# Editing a minibinder against a DUF2087 protein

The target is a DUF2087 domain-containing protein from Bacillota, and the binder is a helical miniprotein of 63 residues.

Target sequence: METPCISYETFTKRLVDLCLRSGMTEFPTKRRDQLILLKSLAVAFDPGREYAEVAVNQVIQHWLTAASCFAGWDHVTMRRRLVEERFLDRKPDGSCYRVSPASPPDCAFDPAVAGTDLHRVLAEGERAIAQRKAEYLQKQALSQG

Starting binder: MEESEEDEFERKEKMKRKIIKQIKRFIKEIIEMFEKGSNNERDYKELFSAIEEAIKKYKKLSQ

In silico complex, binder last:
């Protein structure tokens, strides 16, 4: 049985939907959405680098600035989720973190996902949403008048 | 540009409520770890430390 592969297009579209359209205020309960969000964070780490915990926290805290829907989320919870879902490997004493060479067993991602920058994806998504809204309002003004 | 005193008060109150929710989440995790019989002392200490930091932030907003 093949593990589903999430394409770059599906990945970025779902990130925009979750972060900008869904009204999400808490970490999602659906497994696929959890893995998509965590993957978008995991790709912010360099695969060949060892990280001290404070450096891991800095990466996570920068990622948390990407969307207002992350307000109230904290880096401790997100770091623990990355380790639990095997995006990061951690020494038991927390002295060293590395990007895990293993993928989560129930989800595969298009290799192009590795180049994702959530800030850029969401900024582009915001512009696309605003453009569609402007086009809709223009059509509505023309039909009314 | 300039935040009014009422807007600042409401913003701080919203932040305090988020901090309380965050603390409740950490406590729930600790309870779940006890229910699973986890003996990973580092994980307990991390969650307790996160709660302490959240309380400090809450107290600063109350000044």
């Amino acid at each position: 049985m093949e593990t589903p592969c999430i394409s770059y297009e599906t990945f970025t579209k779902r990130l925009v939907d979750l972060c900008l359209r869904s009204g999400m205020t808490e970490f999602p309960t659906k497994r696929r959405d959890q893995l998509i969000l965590l993957k978008s964070l995991a790709v912010a780490f360099d695969p060949g680098r060892e990280y001290a915990e404070v450096a891991v926290n800095q990466v996570i805290q920068h990622w948390l600035t990407a969307a207002s829907c992350f307000a109230g989320w904290d880096h401790v919870t997100m770091r623990r989720r990355l380790v639990e879902e095997r995006f990061l490997d951690r020494k038991p004493d927390g002295s060293c973190y590395r990007v895990s060479p293993a993928s989560p067993p129930d989800c595969a991602f298009d290799p192009a996902v590795a180049g994702t920058d959530l800030h850029r994806v969401l900024a582009e998504g915001e512009r696309a949403i605003a453009q569609r809204k402007a086009e809709y309002l223009q059509k509505q003004a023309l039909s009314q008048g | 540009m300039e935040e009014s005193e009422e807007d600042e008060f409401e913003r701080k109150e919203k932040m305090k409520r988020k901090i309380i929710k965050q603390i409740k989440r950490f406590i729930k995790e600790i309870i779940e770890m006890f229910e699973k019989g986890s003996n990973n002392e580092r994980d307990y200490k991390e969650l307790f430390s996160a709660i302490e930091e959240a309380i400090k932030k809450y107290k600063k907003l109350s000044q």

The target's site combines helical residues (Glu53, Val76, Arg79, Arg80), strand residues (Arg90, Tyr97) and loops around Thr25, Gly72 and Asp93. Every structure and outcome here is a computed prediction, with no assay behind it. Each candidate is compared with the parent sequence, the best design so far.

1. The binder's Glu46 rests against the target's Val76 and forms salt bridges with Arg79 and Arg80, near the like-charged Glu53. Would the E46D variant bind more weakly or more strongly? More strongly, the prediction says, and the edit is kept. Asp46 retains the bridges and leaves Val76, so a shorter acid may fit these arginines better.

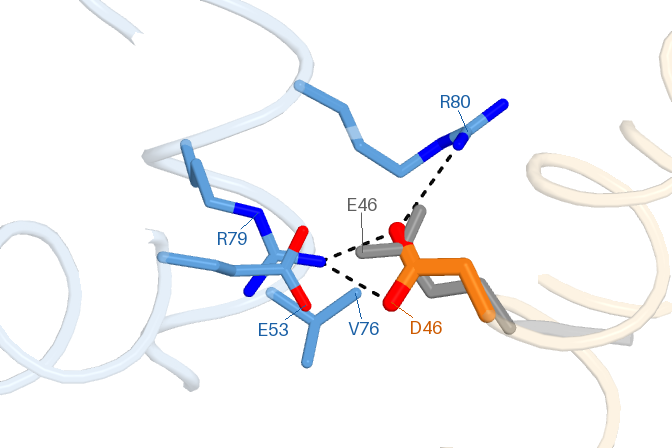
E46D beside target Glu53, Val76, Arg79 and Arg80, with the old side chain gray, the new one orange and target residues blue. In every panel, a dashed line is a polar contact in that particular model; a bond that most other predictions lack is treated as absent in the text.

2. The binder's Glu29 pairs with the target's Arg80, and Asp46 with Arg79 and Arg80. Do E29D and D46T improve binding? No, they bring a large predicted regression. No reliable pose emerges, perhaps because shortening one acid and removing another loosens the hold on Arg80.

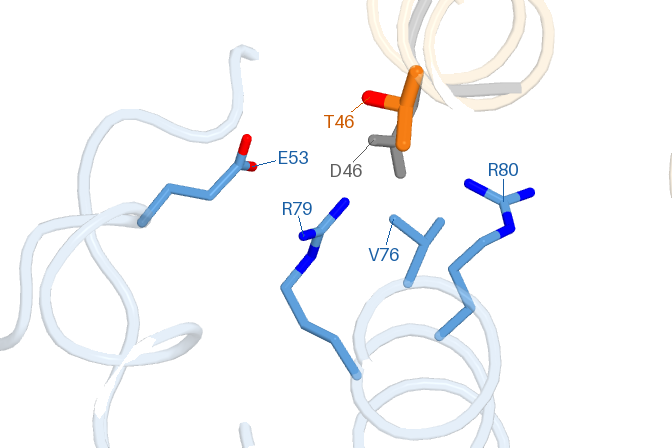
D46T overlaid on the parent's pose, with target Glu53, Val76, Arg79 and Arg80.

3. The binder's Arg25 bridges to the target's Asp74 near Arg81, while Ala50 touches the target's Val76. Would R25M with A50V raise or lower binding? Lower it sharply, in the model. The binder cannot be placed with confidence; a lost charge pair or crowding at Val76 could be responsible.

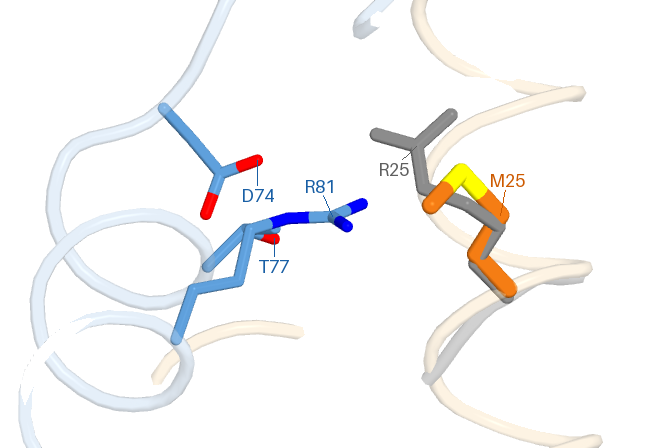
R25M overlaid on the parent's pose, with target Asp74, Thr77 and Arg81.

4. The binder's Arg42 pairs with the target's Glu53 and touches Asp93, while Ala50 meets the target's Val76. With R42L and A50V, would the complex be more or less stable? Far less stable, as modelled. The pose is uncertain. Leucine cannot replace the polar link to Glu53, though valine may also contribute.

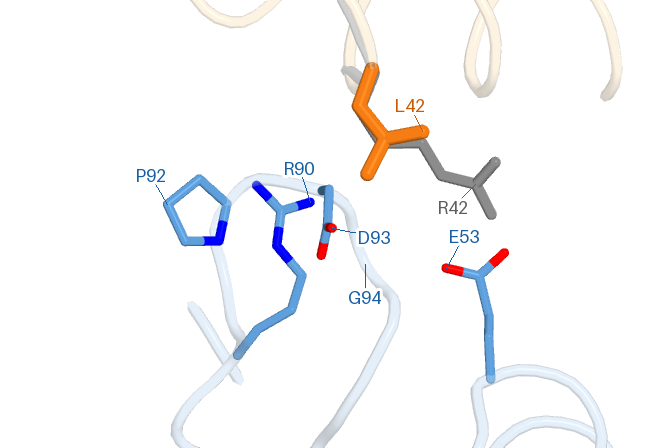
R42L overlaid on the parent's pose, with target Glu53, Arg90 and Asp93.

5. The binder's Lys18 hydrogen-bonds to the target's Ala71 backbone, and Asp43 bridges to the target's Arg80 and Arg90. How do K18R and D43S rate for binding? Very harmful, by prediction. No convincing complex forms, plausibly because serine lacks the charge those arginines favor, although neither edit is tested alone.

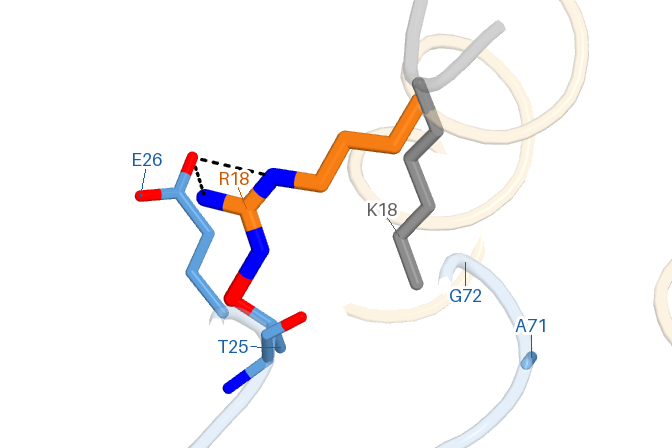
K18R with target Thr25, Glu26, Ala71 and Gly72.

6. The binder's Gln22 lies against the target's Asp74 and hydrogen-bonds to it. Would the Q22Y variant bind more weakly or more strongly? Much more weakly, the model suggests. This edit alone leaves no dependable pose, so tyrosine may be too large for the space beside this loop.

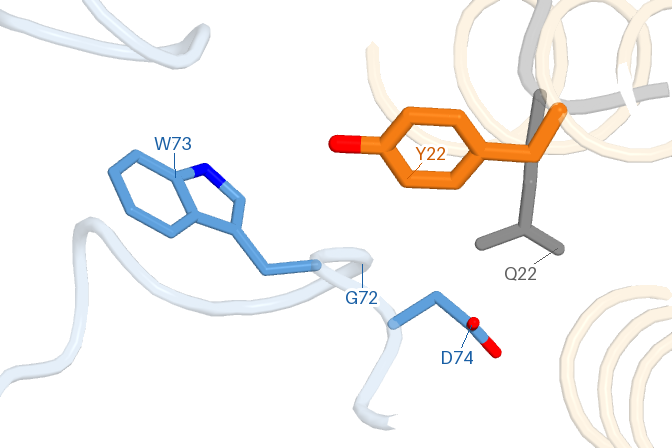
Q22Y with target Gly72, Trp73 and Asp74.

7. The binder's Asn40 grazes the target's Arg90 and Pro92, while Arg42 meets the target's Glu53 and Asp93. Do N40Y and R42Y improve binding? Yes, a predicted improvement, and both carry forward. Tyr42 hydrogen-bonds to the target's Glu53 and Tyr97 and lies against Arg90, Asp93 and Gly94. Tyr40 makes no lasting contact, which suggests, without proving, that Tyr42 matters more.

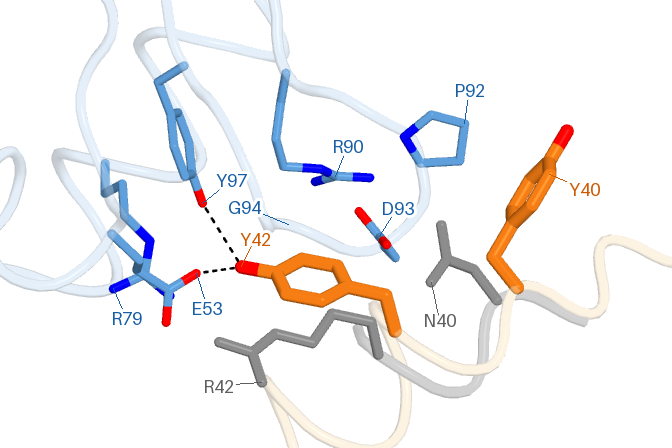
R42Y and N40Y with target Glu53, Arg90, Pro92, Asp93, Gly94 and Tyr97.

8. The binder's Gln22 touches the target's Asp74, and Glu29 pairs with the target's Arg80. Would Q22A with E29L raise or lower binding? A steep drop is expected. The model finds no clear placement, possibly because both polar side chains give way to hydrocarbon opposite charged partners.

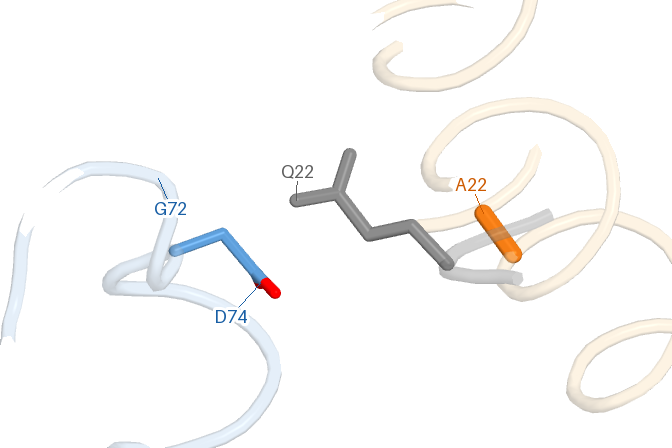
Q22A overlaid on the parent's pose, with target Gly72 and Asp74.

9. The binder's Glu29 bridges to the target's Arg80, and Tyr42 bonds to the target's Glu53 and Tyr97. With E29W and Y42D, would the complex be more or less stable? Much less stable, by prediction. Its arrangement is unresolved. Tryptophan cannot form the salt bridge, and aspartate might repel Glu53.

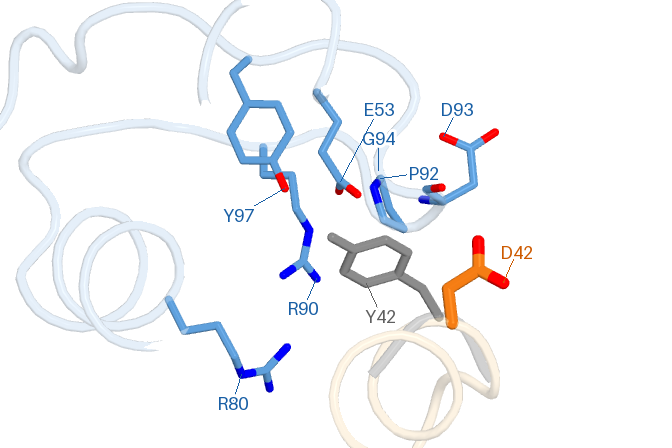
Y42D overlaid on the parent's pose, with target Glu53, Arg90, Asp93 and Tyr97.

10. The binder's Lys21 and Arg25 form salt bridges with the target's Glu26 and Asp74, respectively. How do K21L and R25N rate? Beneficial to predicted binding, and both stay. Leu21 only brushes Glu26 and Asn25 has no regular partner, but the binder's Lys18 and Gln22 gain hydrogen bonds to the target's backbone at Thr25 and Gly72. The helix may settle better without those bridges.

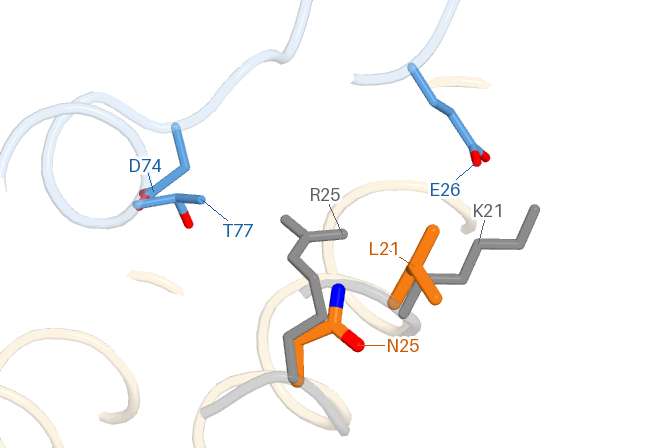
R25N and K21L with target Glu26, Asp74 and Thr77.

11. The binder's Glu2 sits in a loop with no persistent target contact. Would the E2F variant bind more weakly or more strongly? Probably neither; the predictions are roughly equal. Phe2 finds no partner either, which likely explains the tie, and the parent sequence stands.

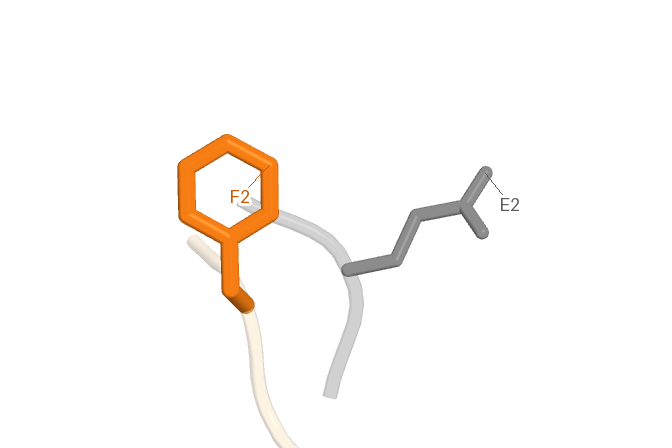
E2F, with no target residue close enough to draw.

12. The binder's Leu21 brushes the target's Glu26, and Asp43 pairs with the target's Arg80 and Arg90. Do L21V and D43E improve binding? No, the computed regression is large. Val21 loses its slight contact while Glu43 keeps the salt bridges, so the contacts do not explain such a drop.

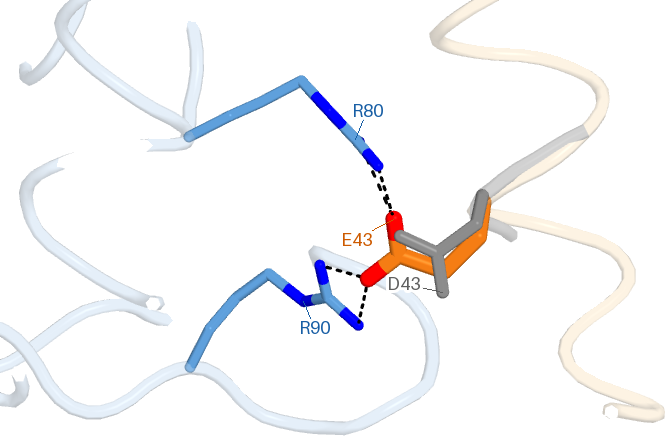
D43E with target Arg80 and Arg90.

13. The binder's Leu21 skims the target's Glu26, while Gln22 bonds to the target's Gly72 backbone and touches Asp74. Would L21F with Q22E raise or lower binding? Lower it greatly, as modelled. Phe21 has no stable contact. Glu22 loses the backbone bond and puts negative charge beside Asp74, a likely source of repulsion.

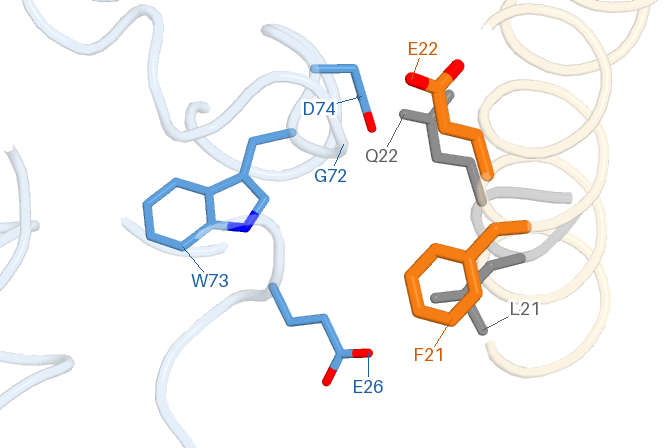
Q22E and L21F with target Glu26, Gly72, Trp73 and Asp74.

14. The binder's Gln22 meets the target's Gly72 and Asp74, while Ala54 has no consistent contact. With Q22H and A54S, would the complex be more or less stable? More stable, by prediction, and both edits are adopted. His22 preserves glutamine's backbone bond and packing, and Ser54 just reaches Asp74. These small differences leave the gain largely unexplained.

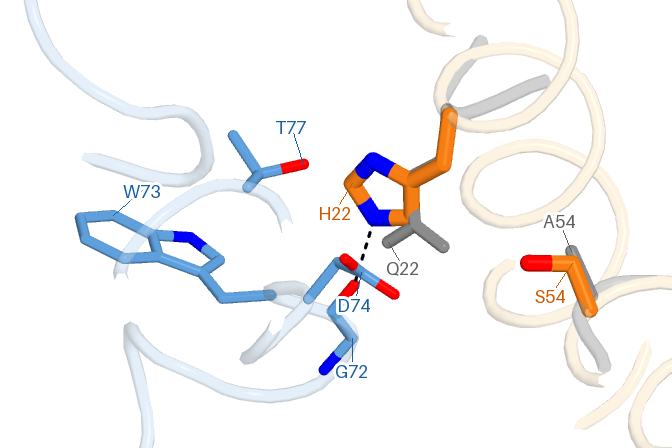
Q22H and A54S with target Gly72, Trp73, Asp74 and Thr77.

15. The binder's Asp43 bridges to the target's Arg80 and Arg90, and the binder's Leu47 leans on Arg80. How do D43E and L47Y rate? Severely harmful to modelled binding. No trustworthy pose results; larger side chains at both positions may crowd Arg80.

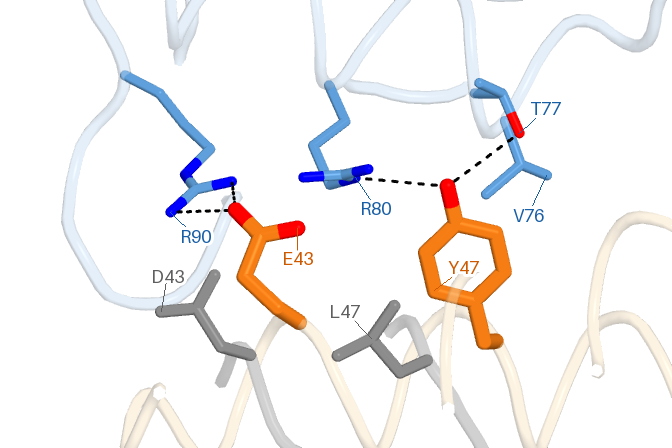
L47Y and D43E with target Val76, Thr77, Arg80 and Arg90.

16. The binder's Lys14 grazes the target's Thr25, and Met15 rests on the target's Gly72. Would the variant with K14Y and M15E bind more weakly or more strongly? Far more weakly, by prediction. Tyr14 reaches the target's Met24, Glu15 disengages, and the binder's Lys18 loses its backbone bonds to the target's Thr25 and Ala71. New packing nearby apparently fails to compensate.

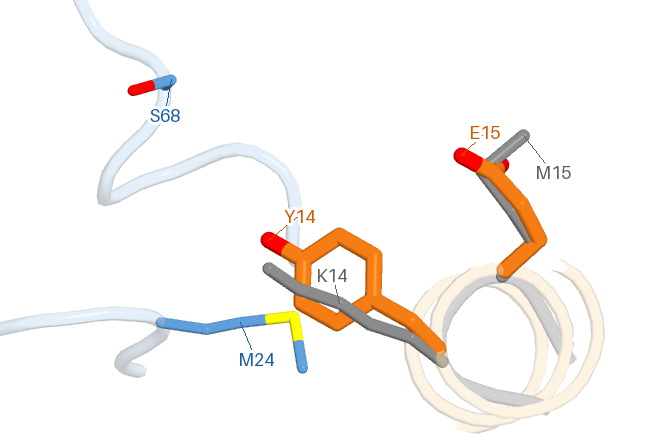
K14Y and M15E with target Met24 and Ser68, the parent overlaid on the new pose.

17. The binder's Phe26 covers the target's Asp74 and Val76, while Asp43 pairs with the target's Arg80 and Arg90. Do F26Q and D43I improve binding? No, a major regression is predicted. The binder has no assured position, plausibly because aromatic packing and a charge are removed together.

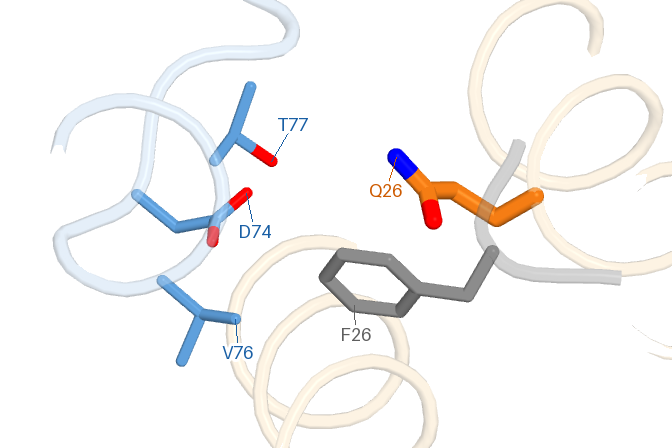
F26Q with target Asp74, Val76 and Thr77.

18. The binder's Asp46 bridges to the target's Arg79 and Arg80, and Ala50 touches the target's Val76. Would D46V with A50V raise or lower binding? A large fall is expected. No credible pose appears. Valine cannot pair with arginines, and it may be too bulky at position 50.

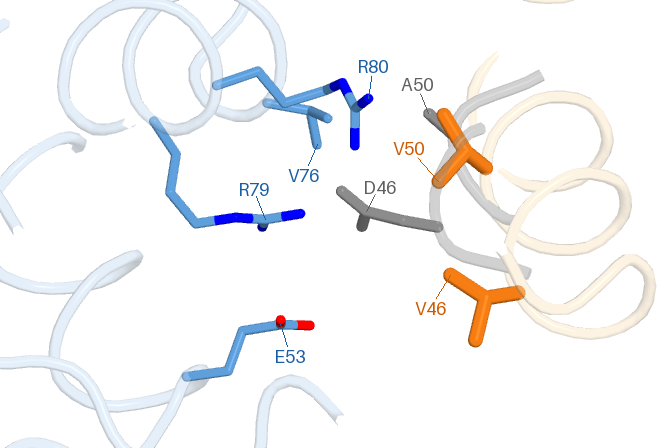
D46V and A50V overlaid on the parent's pose, with target Glu53, Val76, Arg79 and Arg80.

19. The binder's Leu21 lightly touches the target's Glu26, and Asp43 engages the target's Arg80 and Arg90. With L21V and D43T, would the complex be more or less stable? Far less stable, as computed. Placement is unreliable, perhaps because threonine is uncharged, though L21V may share the blame.

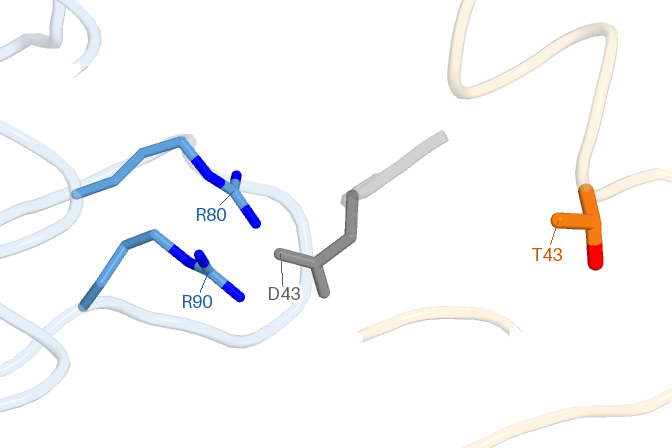
D43T overlaid on the parent's pose, with target Arg80 and Arg90.

The best design is candidate 14, predicted to bind far better than the start and modelled with a confident interface. It carries K21L, Q22H, R25N, N40Y, R42Y, E46D and A54S.

Final binder: MEESEEDEFERKEKMKRKIILHIKNFIKEIIEMFEKGSNYEYDYKDLFSAIEESIKKYKKLSQ

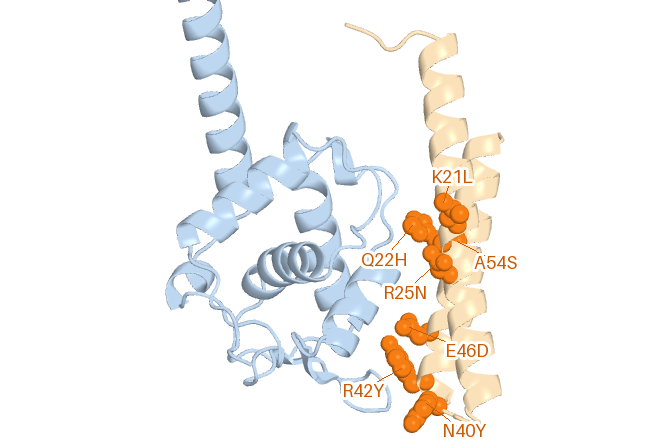
The final complex, with the target pale blue, the binder pale orange and side chains that differ from the start as orange spheres.

So what does this target want? The predictions favor acids facing its Arg79, Arg80 and Arg90, supplied by the binder's Glu29, Asp43 and Asp46. Aspartate beats glutamate at 46, the only gain traced to a single edit. Every candidate replacing Asp43 fares much worse, even with glutamate, though each carries another edit. Next door, the binder's Tyr42 offers a ring for packing and a hydroxyl for the target's Glu53 and Tyr97.

Along the target's loops, the favored design places hydrogen-bond donors, Lys18 and His22, against exposed backbone, with Met15 packed alongside. The binder's Phe26 and small Ala50 cover the target's Val76, and Leu47 supports the target's Arg80. Salt bridges from binder positions 21 and 25 appear dispensable.

The predictions argue directly against tyrosine at binder position 22. More tentatively, since the evidence comes from paired edits, they disfavor acids at 15, 22 and 42, extra bulk at 47 and 50, and neutral replacements for the acids facing the target's arginines.